Interviewer: What is the target?

Designer: It is a Synechococcales protein of the transcriptional regulatory C-terminal family, possibly just one domain of it. The site spans its N-terminal strand and loops, a helix end, and residues near its C-terminus.

Interviewer: The target sequence is: MLGPLALQPGQTVALVRGHPLELTPKEALLLEQLLRARGASCRKSELLHACADGRRVVGEDALRAQMRNLRQKLTAAGCDPNLIETVYGHGCRLHASATD

The starting 94-residue minibinder is: SKKLKRLLKLIKKLAKKYLKEIKEKFDADEADVNIGAGKDSVSLSFQFYFKKENLYMLFMLNIPFEKIKNEKEVKIILKKIYQYIVKDIEKHLQ

This is the structural model for those sequences.
Amino acid sequence: MLGPLALQPGQTVALVRGHPLELTPKEALLLEQLLRARGASCRKSELLHACADGRRVVGEDALRAQMRNLRQKLTAAGCDPNLIETVYGHGCRLHASATD
Amino acid sequence: SKKLKRLLKLIKKLAKKYLKEIKEKFDADEADVNIGAGKDSVSLSFQFYFKKENLYMLFMLNIPFEKIKNEKEVKIILKKIYQYIVKDIEKHLQ
Repeated sequence: MLGPLALQPGQTVALVRGHPLELTPKEALLLEQLLRARGASCRKSELLHACADGRRVVGEDALRAQMRNLRQKLTAAGCDPNLIETVYGHGCRLHASATD
Repeated sequence: SKKLKRLLKLIKKLAKKYLKEIKEKFDADEADVNIGAGKDSVSLSFQFYFKKENLYMLFMLNIPFEKIKNEKEVKIILKKIYQYIVKDIEKHLQ
């Protein structure tokens, strides 16, 4: 069993299996966006917006780096390596769902 | 396999049943279950949002196909998952 993961929006510390995991502000905002989507795909534009804190200046390379860092932190803390799934052409979501 | 397909349908049914029970028990404002099938396992995730606590909780679980043998075993596994989630939510909300 992997997880649980717990997060309060606005916080930069998540709990993974009861243990604190420190996130940067951008990492926390990305995780919040993914949670708010309730398993649906977050579009790249939505993730860029969330990471920019309302600004348009965050580039795709910066987003890619933040997502990589977030994945690495979550995996190191005991989350499934596939917790954050890339949905090609659309963006990212939490937990890979079979499309059937 | 026809047997595996029937057991996967049961897993979906029980997961949705337990999602509803947990949502009602803790008065969660949002509750979602997502079910995926991998090469060798079924993946389940349960996500809850509690507005009063401003708290998201996500539970991610994998059930190896080897453990999905019959209806009795499926019911035991899902009940154990339910009990684990309930216990952990109680700990966070207390």

How do they meet?

Designer: The binder's third strand pairs with the target's backbone at Leu2, Leu5 and Leu7, while its other strands face the target's Arg38 and His95. Every structure and binding effect here is computed, not measured. Each design makes replacements in the baseline, the best binder so far.

Interviewer: What happens with Glu30Trp and Ala37Ser together?

Designer: That design is expected to be a weaker binder. Trp30 still touches the target's Arg38 but cannot form glutamate's salt bridge, and the binder's Gln47 loses close contact with target Leu35. Position 37 only grazes the target either way. The lost charge is the likelier cause, though neither replacement is isolated.

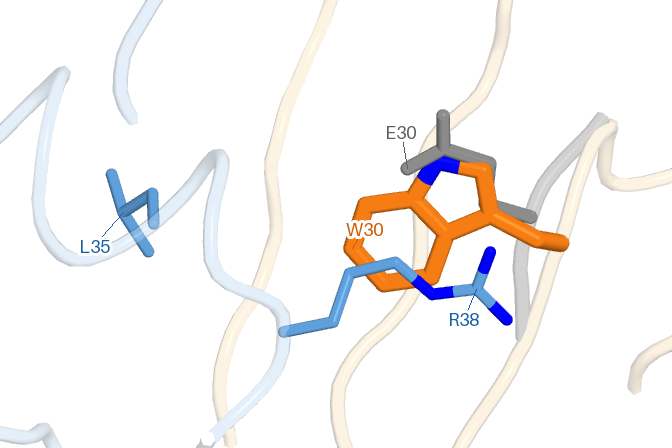
Glu30Trp is shown with the old side chain gray, the new one orange, and target Leu35 and Arg38 blue. Each close-up shows one of several predicted models, with close polar atoms joined by dashes; the discussion ignores those that don't recur across predictions.

Interviewer: And His92Gln, in the second helix?

Designer: Predicted binding is about the same. Histidine only brushes the target's Ala6 and Leu15, and glutamine brushes Leu15, so little seems to be at stake.

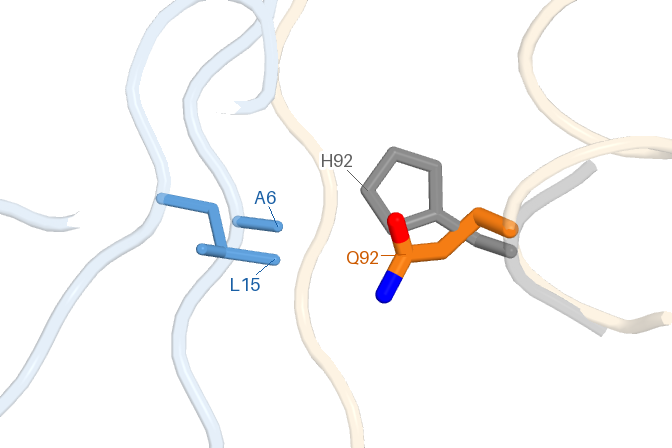
His92Gln is shown with target Ala6 and Leu15.

Interviewer: What about Asp32Met, on the first strand?

Designer: A weaker binder is expected. Methionine lies against the target's Arg38 as aspartate does, but the salt bridge is gone. This suggests that the arginine needs an opposite charge as well as contact.

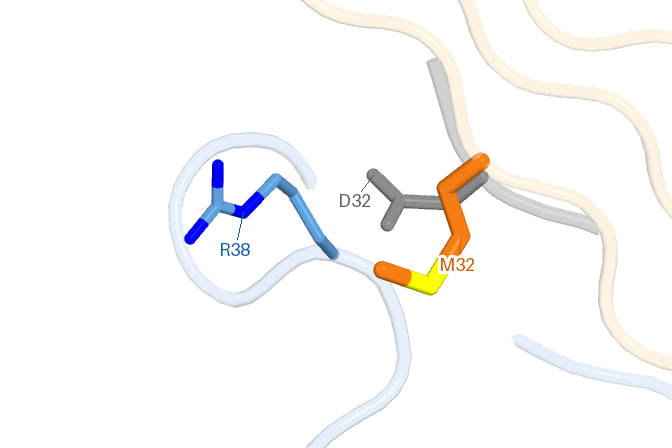
Asp32Met is shown with target Arg38.

Interviewer: How does Phe59Leu fare, on the pairing strand?

Designer: It is expected to be a weaker binder. Both side chains meet the target's Pro4, but a flat aromatic face may suit the proline ring better. The binder's Asn54 also loses its hydrogen bond to the backbone of target Pro9.

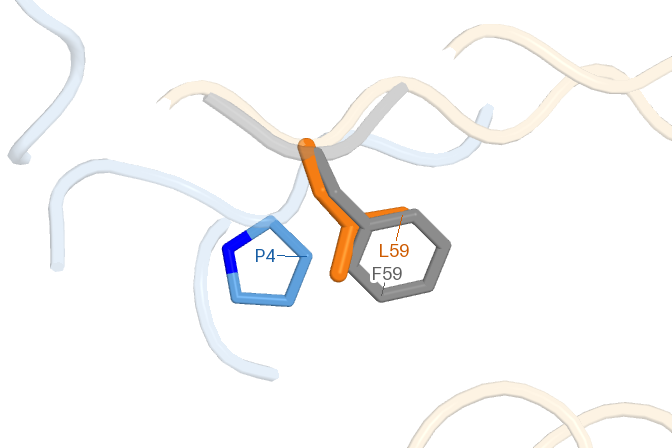
Phe59Leu is shown with target Pro4.

Interviewer: And Leu61Val, further along?

Designer: The prediction is essentially unchanged. The smaller valine keeps leucine's hydrophobic contact with the target's Met1.

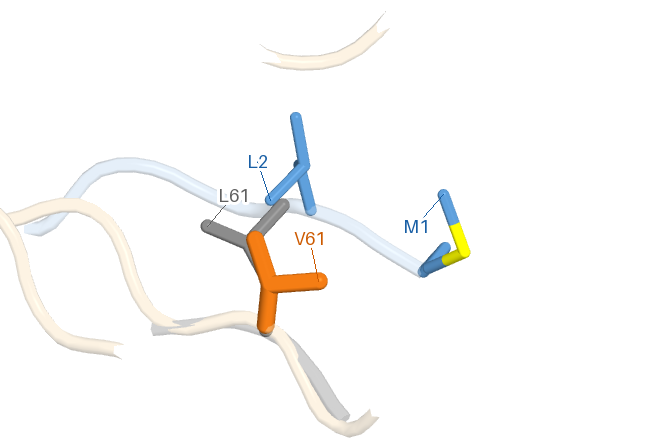
Leu61Val is shown with target Met1 and Leu2.

Interviewer: What does Asp88Ser do in the second helix?

Designer: This design is expected to be a stronger binder, and it becomes the baseline. Serine touches the target's Pro4 as aspartate does, while the binder's Met57 gains contact with Pro4 and its Met60 with target Ala96. Removing a charge beside the nonpolar proline may let the surfaces settle together.

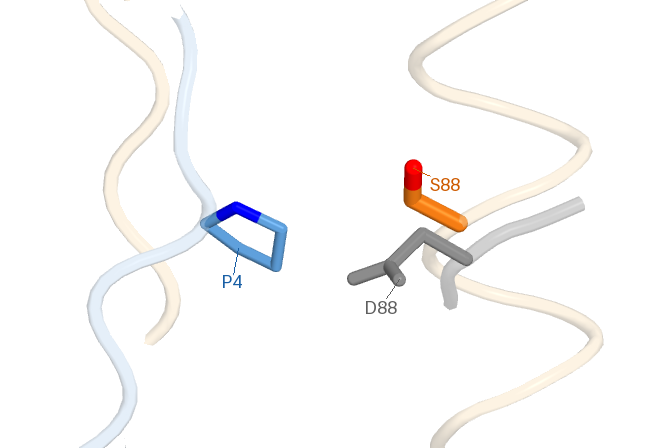
Asp88Ser is shown with target Pro4.

Interviewer: What about Tyr56Phe, on the pairing strand?

Designer: It should be a comparable binder. Phenylalanine keeps the backbone hydrogen bond with the target's Leu7 and still nestles against its Pro9, Leu35 and Arg36. The hydroxyl appears dispensable.

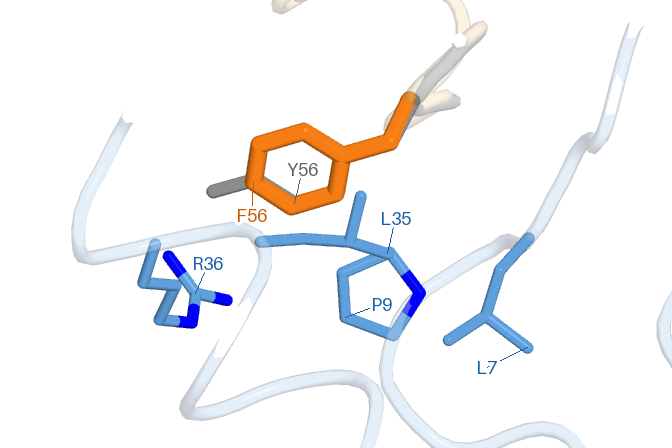
Tyr56Phe is shown with target Leu7, Pro9, Leu35 and Arg36.

Interviewer: And Ile35Met combined with Phe59Tyr?

Designer: A stronger binder is expected, so both replacements join Ser88 in the baseline. Tyr59 keeps the ring against the target's Pro4 and also reaches its Gly3. Met35 grazes the target's Ser97 and Ala98, where isoleucine has no steady contact. The binder's His92 now meets Pro4, while Ser88 no longer does. Either replacement, or both, could be responsible.

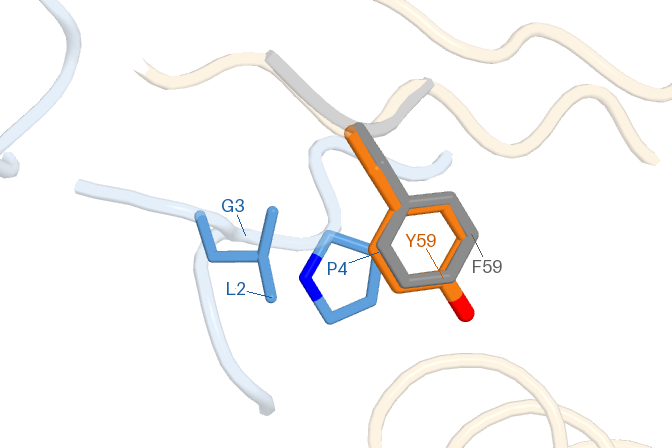
Phe59Tyr is shown with target Leu2, Gly3 and Pro4.

Interviewer: What comes of Ser43Ala, on the second strand?

Designer: No real change in binding is predicted. Alanine sits more snugly against the target's Ala96, but the binder's Ser45 and Leu58 lose close contact with target His95, perhaps cancelling the gain.

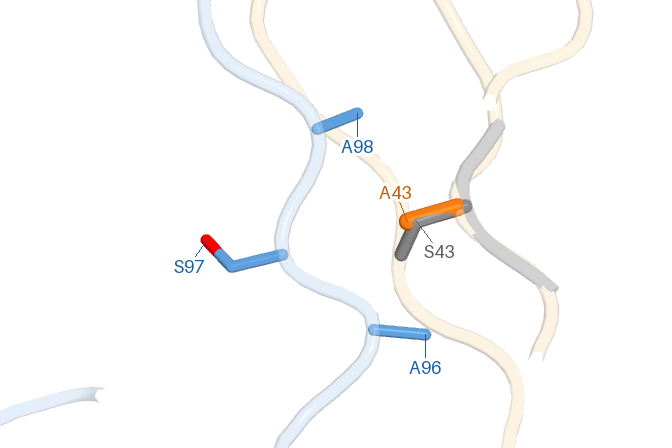
Ser43Ala is shown with target Ala96, Ser97 and Ala98.

Interviewer: How about Gly36Glu with Gln47Asn?

Designer: The pair is expected to make a weaker binder. Unlike glycine, Glu36 forms a salt bridge with the target's Arg93 and a hydrogen bond with its His95. However, the shorter Asn47 gives up glutamine's hydrogen bond to the backbone of target Leu35 and touches Arg38 instead. The binder's Asn34 and Ser45 also lose their hold on His95. The new contacts apparently cannot repay these losses, though the blame cannot be assigned to one replacement.

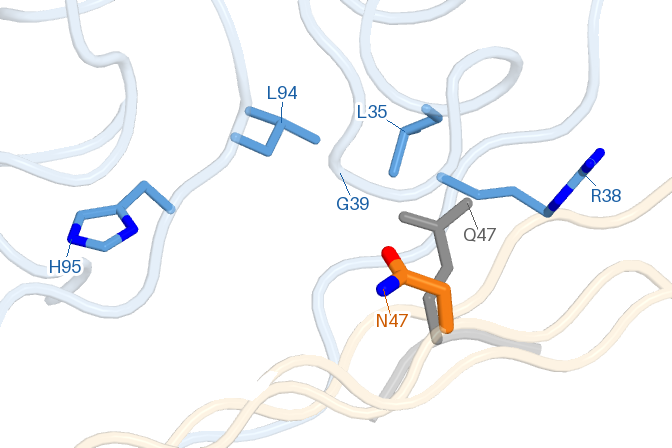
Gln47Asn is shown with target Leu35, Arg38 and His95.

Interviewer: And Asp32Phe with Met60Pro?

Designer: This is expected to be a weaker binder. Phe32 forfeits the salt bridge to the target's Arg38. Proline has no amide hydrogen to donate, and position 60 loses its backbone hydrogen bond with target Leu2. Of methionine's contacts with the target's Asp80, Leu83 and His95, only Leu83 remains. Both replacements plausibly contribute.

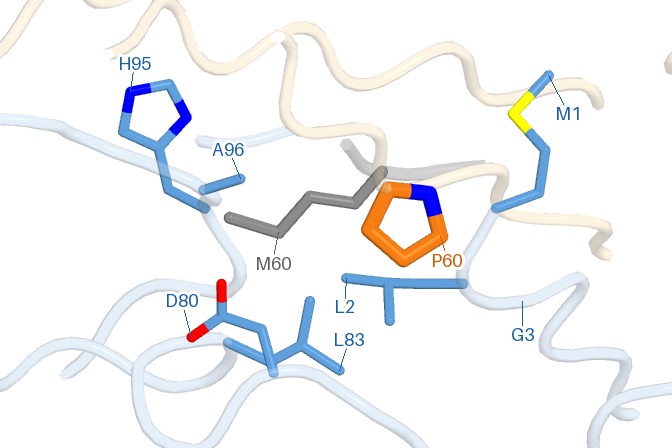
Met60Pro is shown with target Leu2, Asp80, Leu83 and His95.

Interviewer: What happens with Tyr56Ser?

Designer: A far weaker binder is expected. Serine keeps the backbone bond with the target's Leu7 and still touches its Leu35, but no longer reaches Pro9 or Arg36. Since phenylalanine is tolerated, the large ring filling this space seems to be what matters.

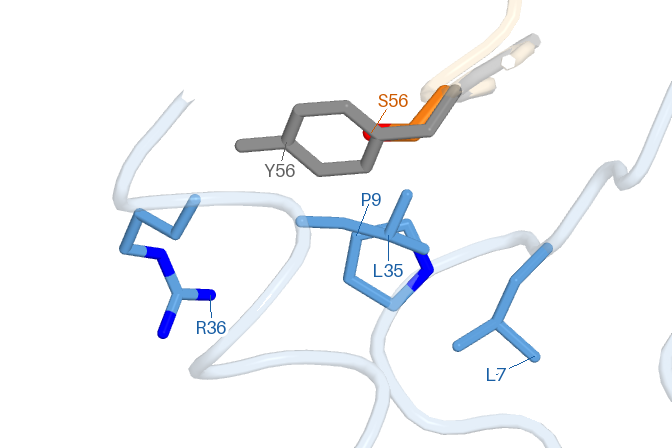
Tyr56Ser is shown with target Leu7, Pro9, Leu35 and Arg36.

Interviewer: And Ile11Val, in the first helix?

Designer: Predicted binding stays about level. Neither side chain makes steady contact with the target.

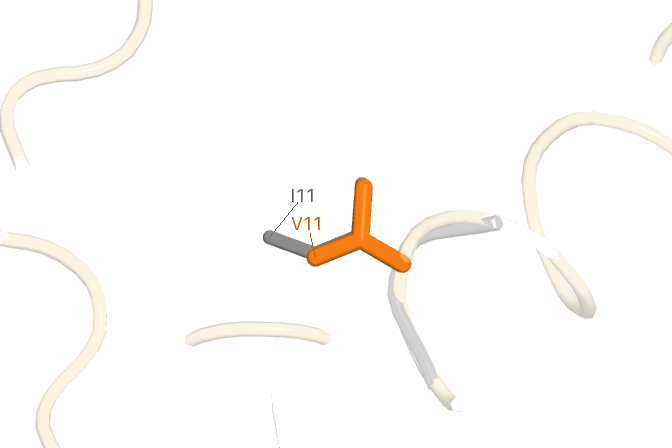
Ile11Val is shown with no target residue close enough to draw.

Interviewer: What does Tyr56Phe do on the present baseline?

Designer: Again it is expected to be a comparable binder. The backbone bond with target Leu7 and the ring's contacts with Pro9, Leu35 and Arg36 all persist.

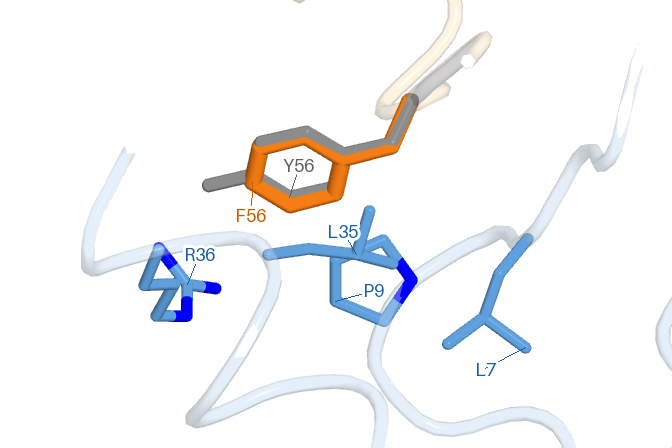
Tyr56Phe is shown with target Leu7, Pro9, Leu35 and Arg36.

Interviewer: How does Tyr84Trp fare, in the second helix?

Designer: It is expected to be a weaker binder. In the baseline, Tyr84 rests against the target's Gly3 and hydrogen-bonds to its backbone. Tryptophan adds contact with target Met1 but loses that bond, and the binder's Tyr59 also parts from Gly3. Extra bulk seems a poor exchange for a well-placed hydroxyl.

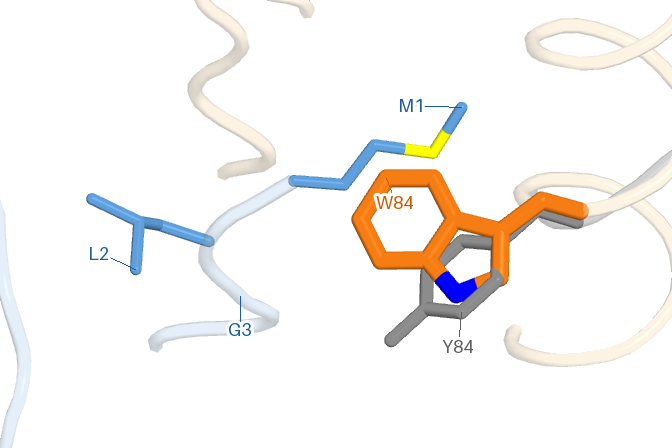
Tyr84Trp is shown with target Met1, Leu2 and Gly3.

Interviewer: What about Met57Tyr, on the pairing strand?

Designer: The expectation is a weaker binder. Tyrosine touches the target's Pro4 as methionine does, but the binder's Asn54 and Tyr84 lose their hydrogen bonds to the backbone of target Pro9 and Gly3, respectively. The stiff ring may crowd a spot that flexible methionine fits.

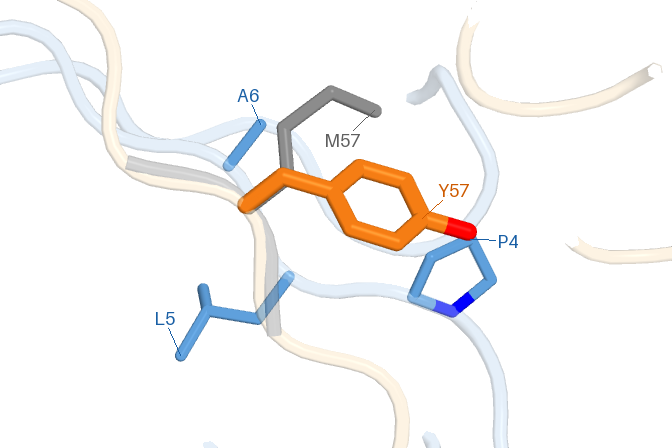
Met57Tyr is shown with target Pro4, Leu5 and Ala6.

Interviewer: And Glu53Ile, in the loop before that strand?

Designer: It should be a similar binder. The hydrogen bond to the target's Gln8 comes from the binder's backbone, so it survives the change of side chain.

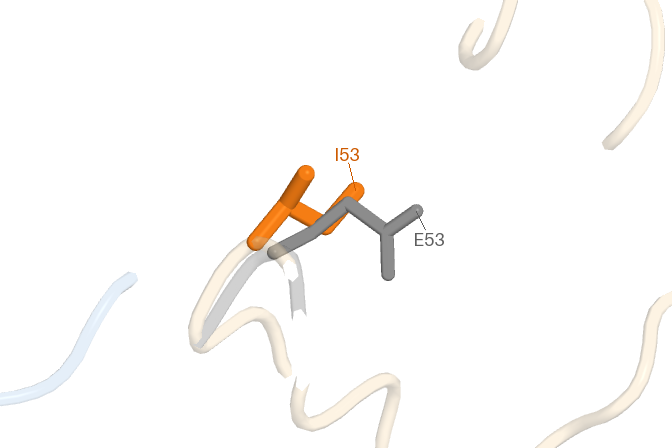
Glu53Ile is shown with no target residue close enough to draw.

Interviewer: What about Glu30Lys with Tyr84Ser?

Designer: That design is expected to be a weaker binder. Lys30 replaces a salt bridge with a positive charge beside the target's positive Arg38. Ser84 loses tyrosine's contact and hydrogen bond with target Gly3, and merely skims Leu2. Either could hurt, and their effects are not separated.

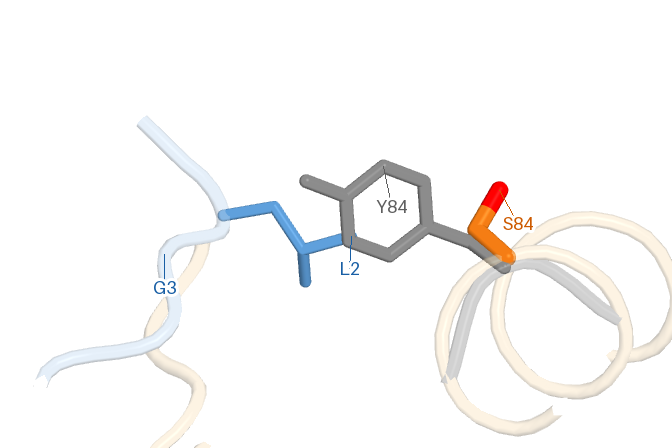
Tyr84Ser is shown with target Leu2 and Gly3.

Interviewer: Which design is best overall?

Designer: The one carrying Ile35Met, Phe59Tyr and Asp88Ser. It is expected to be a far stronger binder than the start, and its interface is predicted with confidence.

Its sequence is: SKKLKRLLKLIKKLAKKYLKEIKEKFDADEADVNMGAGKDSVSLSFQFYFKKENLYMLYMLNIPFEKIKNEKEVKIILKKIYQYIVKSIEKHLQ

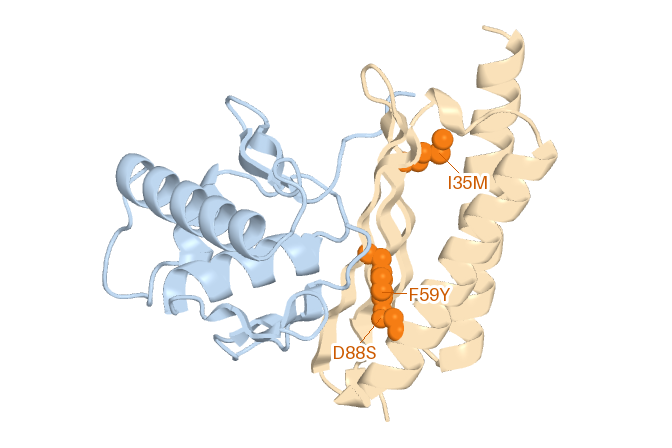
The final complex is shown with the target pale blue, the binder pale orange, and side chains that differ from the start as orange spheres.

Interviewer: So what does this target want from a binder?

Designer: The predictions favor an unbroken strand, with binder positions 56, 58 and 60 pairing with the target's Leu7, Leu5 and Leu2. Position 56 needs an aromatic ring, either tyrosine or phenylalanine. Around the target's Gly3 and Pro4, they favor flexible methionine at 57, an aromatic at 59, tyrosine at 84 and small, neutral serine at 88.

The target's Arg38 is best met by acidic side chains at 30 and 32, with clearer evidence for 32. The best design also keeps Gln47 bonded to the backbone of target Leu35, and Asn34 and Ser45 bonded to target His95, though these are not tested singly. Binder positions 11, 43, 53, 61 and 92 tolerate the replacements tried.

Above all, the predictions argue against a small side chain at 56. They also disfavor leucine at 59, larger rings at 57 or 84, losing negative charge beside Arg38 and, less certainly, proline in the pairing strand.